Minibinder variants against the molybdopterin synthase catalytic subunit

The target is a eukaryotic molybdopterin synthase catalytic subunit.

Target sequence: MAADGGRDLITLTTDKLFADRVSESVTCPSCGAVSLFIGTTRDNFEGKKVVRLEYEAYAPMAESKLKKICSHIRTKWPSVRHINIQHRLGLVSVTEASVIIGISSPHRSDSLEALKYCIDTLKATVPIWKKEIYESGEPCWKENKECLWADGGKHPKES

Starting binder: MRLELTPARRAEIRQTFLDQRELPHLLGRIDFLEAYRASSGARMAVVRDNGDPEGITYWALIFNAQLRLVVVADGATQAEAVAKGKALLARLN

Folding the sequences together gives this model.
Amino acid sequence: MAADGGRDLITLTTDKLFADRVSESVTCPSCGAVSLFIGTTRDNFEGKKVVRLEYEAYAPMAESKLKKICSHIRTKWPSVRHINIQHRLGLVSVTEASVIIGISSPHRSDSLEALKYCIDTLKATVPIWKKEIYESGEPCWKENKECLWADGGKHPKES
Amino acid sequence: MRLELTPARRAEIRQTFLDQRELPHLLGRIDFLEAYRASSGARMAVVRDNGDPEGITYWALIFNAQLRLVVVADGATQAEAVAKGKALLARLN
């Protein structure tokens, strides 16, 4: 990597995400590959119909972790050029994207491998929480505080 | 001014997290290490984040006088997070 290196673009937003914009942002002349991951909302979870998701995070903490992911990617795959990670906060409707990741590299293997690492690590370590909102409109995780650790309930992300 | 982390202080800090929409989810993955209070009424909690498989992160969480989280800093060591947090806390005074 003799060039100045690639850009790490990180966005946490309540705005709708667009895959074509992410793809364009990571395209570059020296790269023959762009890999994209689009995480969308399904209408079913454990037999219940999901109508939307709500994502919560304190953006500066999540951004700090996402920057570390980008740094680890560049150590593991030095040929990676641009990385763009966008995650939506707030309400995300069924079929809409909650996360879009784009990664470019000269050849496809690095961009695909880095992409898989990125989304797997994001889900495992980045403090972004997901609440599923069901068709009935009943309170779920956050309104059912008795299911939280504060009163002896188990937090689903305990490590 | 560094505060003693008595059981009562730990409970107070825990309640501050529970009172903010974004923070209760962290309680299951962090350990409280230090607490500070500035003359302005701003406060800092220093915590270890155990939810990162790539390594431990230390956070300095800065709360304003109304106990709302307003800024954070991170460190690879506790001392680094404390130093960054103290600089931020001083800017709120």

Every structure here, and every gain, loss or tie, is computed rather than measured.

Problem 1. The starting binder is the first incumbent, or best design so far. What does H25K, in its helix 2, do?

Solution. The mutation is computed to be unfavorable. It trades an imidazole ring for a flexible, positive side chain, but neither design can be placed reliably on the target, so contacts offer no explanation.

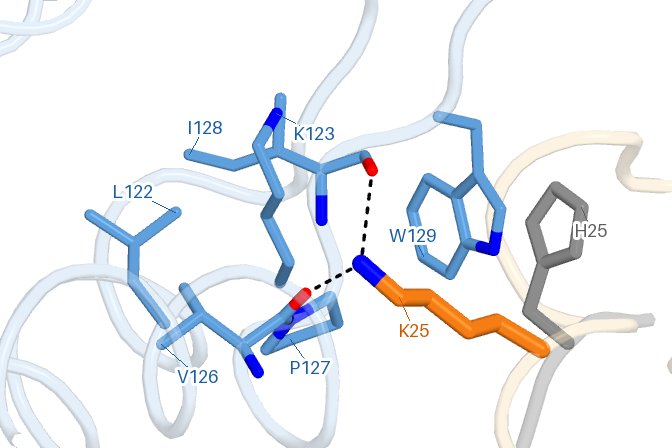
H25K, with the old side chain in gray, the new in orange, and target residues including V126, P127 and W129 in blue. The close-ups each come from a single predicted structure, whose polar contacts are dashed; the discussion ignores those that don't recur across predictions.

Problem 2. How does V72W, in binder strand 4, fare?

Solution. It scores below the incumbent. Tryptophan is much bulkier than valine, but the binding mode stays uncertain, so crowding is only a guess.

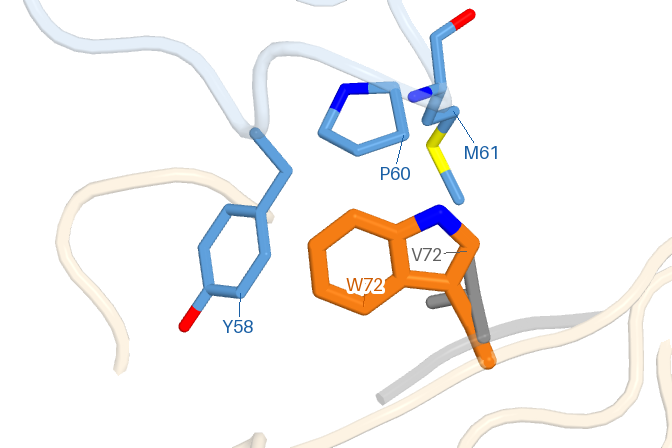
V72W beside target Y58, P60 and M61.

Problem 3. E54Q removes a negative charge from a binder loop. What follows?

Solution. The variant is predicted to bind worse. Again there is no dependable model of the complex to show why.

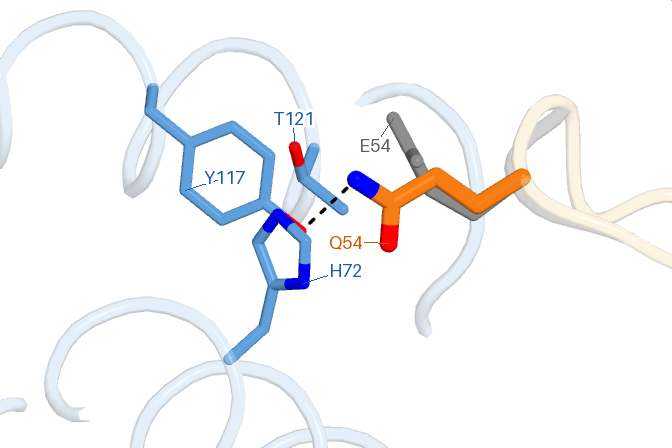
Binder E54Q with target H72, Y117 and T121.

Problem 4. What is the effect of P24R in binder helix 2?

Solution. It is predicted to boost binding and becomes the incumbent. The binder now takes a well-defined position, with R24 forming a salt bridge to E56 on a target strand. Pairing opposite charges is a plausible cause, though removing proline may also help the helix.

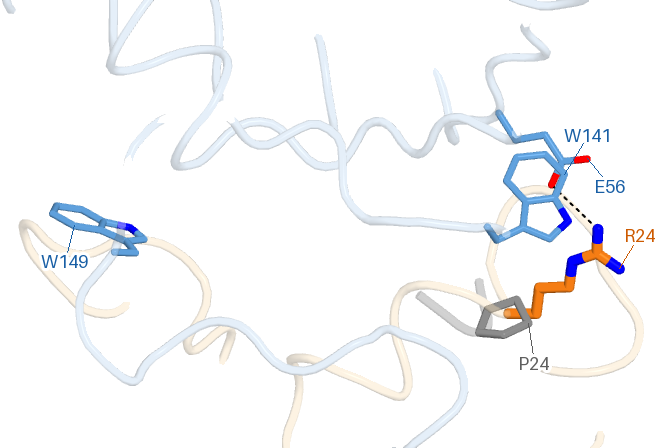
P24R with target E56, W141 and W149.

Problem 5. How does R21P, in a nearby binder loop, compare?

Solution. This mutation is predicted to diminish binding. R21 forms salt bridges with target E54 and E56 and rests against E56, whereas proline only grazes E56. Losing those bridges probably outweighs any relief from repulsion by target K131.

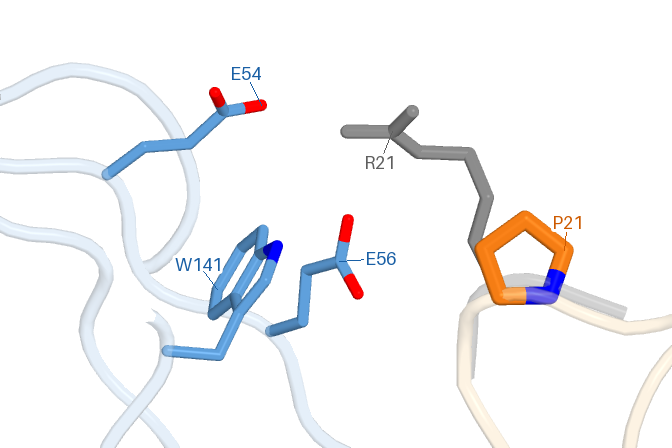
R21P with target E54, E56 and W141.

Problem 6. What happens when E54L puts a hydrophobic residue in a binder loop?

Solution. The result is computed to be unfavorable. The glutamate only brushes target Y117, while leucine lies against target K68, I69, H72 and T121, and the binder shifts. The shift may cost more than the new packing provides. Since E54Q also loses, the negative charge itself may be useful.

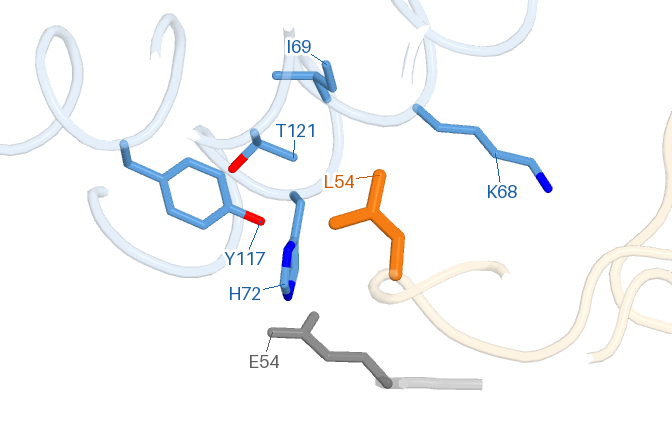
Binder E54L with target K68, I69, H72, Y117 and T121.

Problem 7. L27A shortens a side chain in binder helix 2. How does it fare?

Solution. It is predicted to be severely damaging. L27 has no persistent contact with the target, yet with alanine the binder cannot be placed reliably. The leucine may support the binder's own fold.

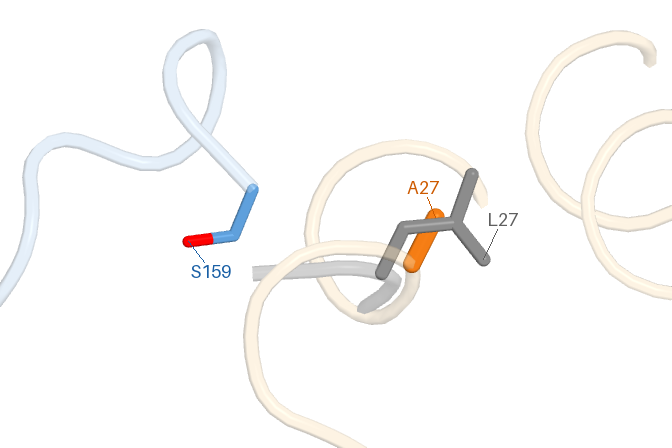
L27A with target S159.

Problem 8. What does G28S do at the next position in that helix?

Solution. It is predicted to be tolerated, with about the same result, and the incumbent stays. Glycine makes no lasting target contact and serine merely skims target W129, apparently too little to matter.

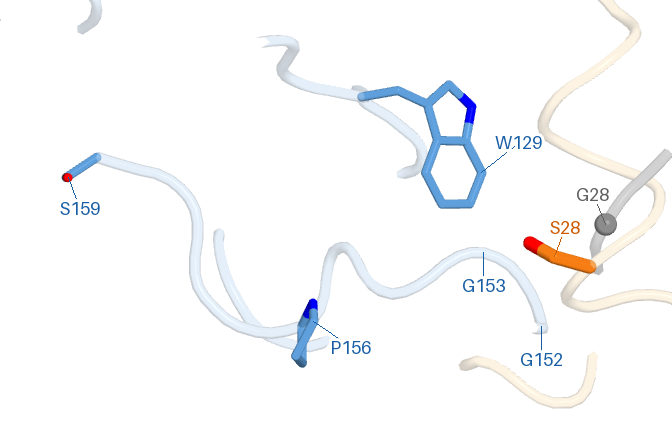
G28S with target residues including W129, G152 and G153.

Problem 9. What comes of D74F in binder strand 4?

Solution. The variant scores far below the incumbent. D74 makes a salt bridge with K68 on a target helix, and with phenylalanine the binding mode becomes uncertain. The lost charge, the added bulk or both could be responsible.

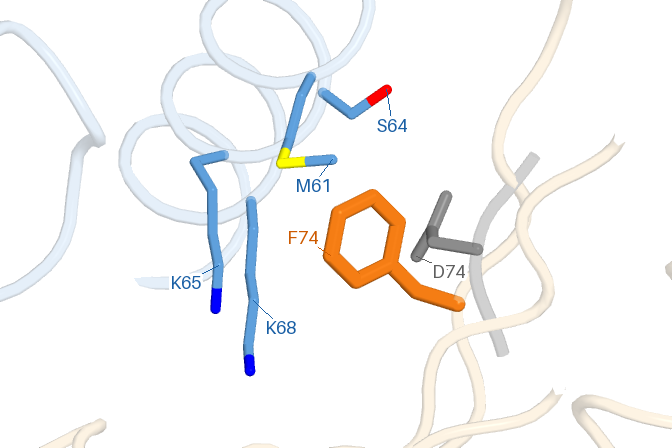
D74F with target M61, S64, K65 and K68.

Problem 10. L27N places a polar amide in binder helix 2. What is the outcome?

Solution. It is predicted to bind worse. There is no stable target contact to lose here, but the complex is no longer well defined. Asparagine is close to leucine in size, which suggests that hydrophobic character matters.

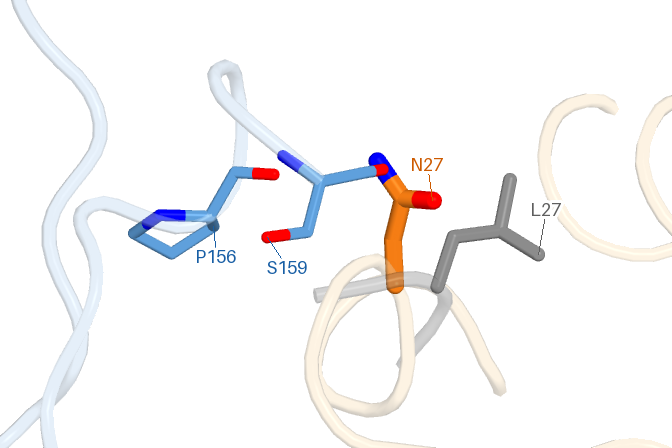
L27N with target P156 and S159.

Problem 11. How does L27E, an acid at the same position, compare with the incumbent?

Solution. It is computed to be strongly unfavorable, and the binder's placement is again unreliable. Target contacts explain none of the losses at this position, but all fit a need for leucine's hydrophobic packing within the binder.

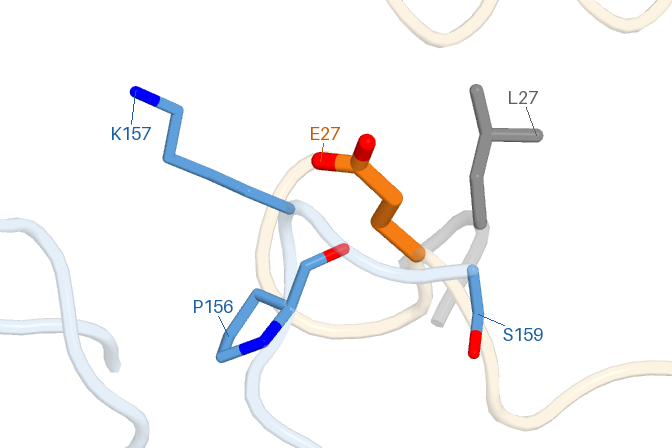
L27E with target P156, K157 and S159.

Problem 12. What is the effect of L61A in binder strand 3?

Solution. It is predicted to diminish binding sharply. Binder L61 touches target M61 only lightly, yet alanine leaves the binding mode unresolved. So faint a contact hardly explains the loss, and this leucine may also brace the binder's structure.

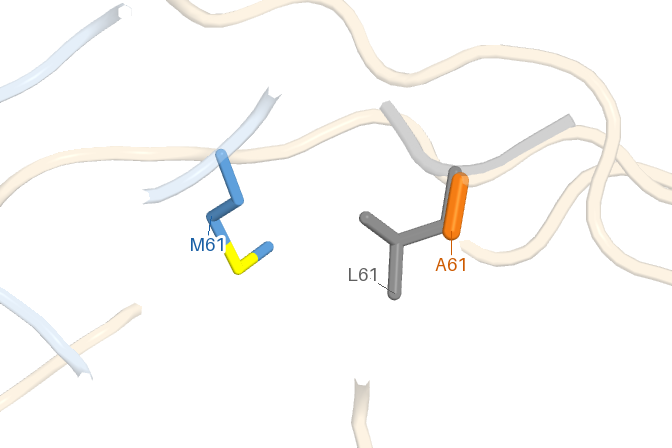
Binder L61A with target M61.

Problem 13. G55D adds an acid to a binder loop. How does this trial turn out?

Solution. The mutation is predicted to be advantageous and joins P24R in the incumbent. Glycine has no regular partner on the target, while aspartate makes glancing contact with target K65. Attraction to that lysine may contribute, although no salt bridge appears in this model.

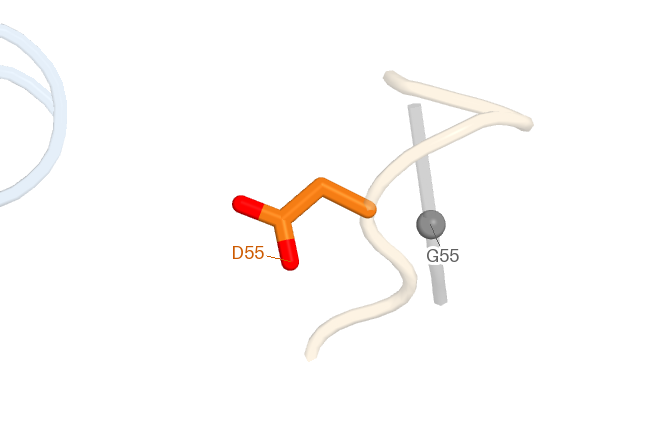
G55D, with no target residue near enough to be drawn.

Problem 14. What does L69V, in another binder loop, do?

Solution. It scores above the incumbent and is carried forward. Both leucine and valine sit against target Y58, so the contacts leave the gain unexplained. The shorter hydrophobic side chain may simply fit better beside the ring.

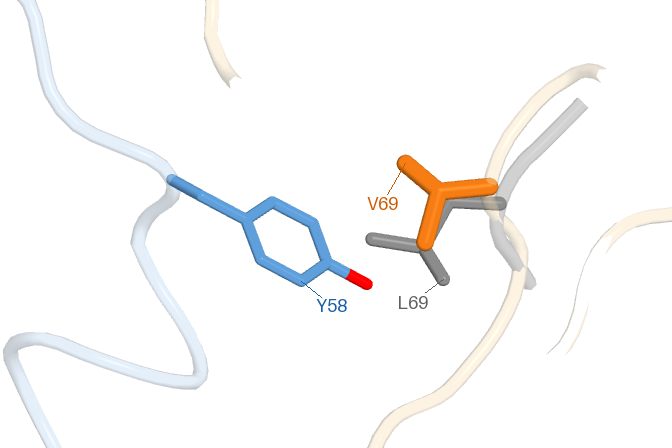
L69V beside target Y58.

Problem 15. R24K exchanges one positive residue for another in binder helix 2. What results?

Solution. The variant scores about level with the incumbent, which keeps R24. Arginine's salt bridge to target E56 gives way to a marginal touch from lysine. The gain from P24R may therefore owe more to general positive charge, or to removing proline, than to that particular bridge.

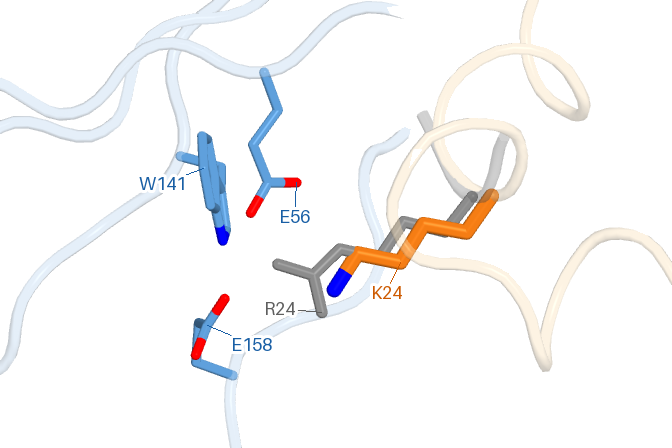
R24K with target E56, W141 and E158.

Problem 16. How does V72S, which puts a hydroxyl on binder strand 4, fare?

Solution. It is predicted to bind better and becomes the incumbent. Valine lies against target Y58, P60 and M61. Serine keeps only the contact with Y58, but adds a hydrogen bond to it.

The interface also rearranges elsewhere. Binder D52 and D55 gain salt bridges to target K65, and D55 settles against target K68. Binder T57 loses its hydrogen bonds to both lysines, and binder W59 no longer rests on K65. A small polar side chain may permit a better fit, consistent with the earlier loss for bulky V72W.

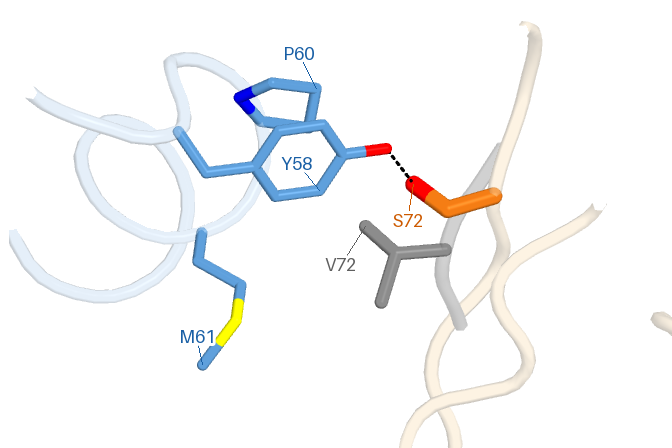
V72S with target Y58, P60 and M61.

The best design overall combines P24R, G55D, L69V and V72S. It is predicted to bind far better than the start, with a confidently modelled interface.

Final binder: MRLELTPARRAEIRQTFLDQRELRHLLGRIDFLEAYRASSGARMAVVRDNGDPEDITYWALIFNAQLRVVVSADGATQAEAVAKGKALLARLN

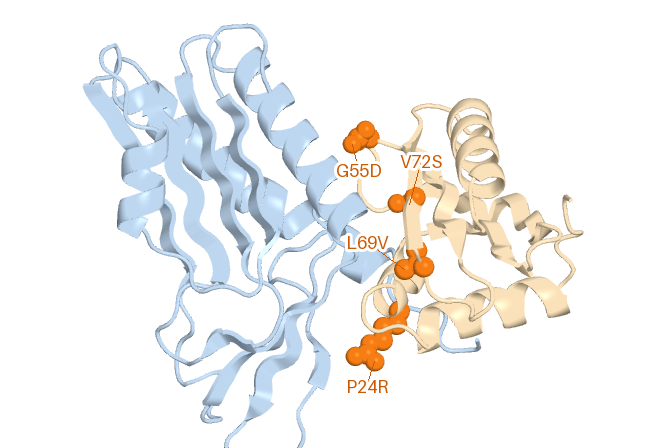
The whole final complex, with the target in pale blue, the binder in pale orange, and side chains that differ from the start as orange spheres.

The predictions favor a binder that matches two oppositely charged patches on the target. Opposite target E54 and E56, they favor arginine at binder position 21 and arginine or lysine at 24. Opposite target K65 and K68, they favor acids: in the final model, binder D52 pairs with K65 and D55 pairs with both.

Around target Y58, the predictions favor compact side chains, namely valine at binder position 69 and a hydrogen-bonding serine at 72. Binder L23 and L61 also lie against this tyrosine, and binder E22 makes a hydrogen bond with it, backbone to backbone.

Further hydrophobic contact comes from binder W59, against target P60, M61 and S64, and binder L26, against target M61 and W129. Binder H25 and R29 also meet W129 while hydrogen-bonding to target E56 and the T125 backbone, respectively. Positions 22, 23, 26, 29, 52 and 59 of the binder are never varied, so their roles rest on the modelled structure alone.

The predictions also favor keeping binder L27, L61 and D74, although of these only L61 appears in the final interface. Within the binder, they argue against proline at 21 or 24, lysine at 25, glutamine or leucine at 54, and the bulky aromatic residues tried at 72 and 74.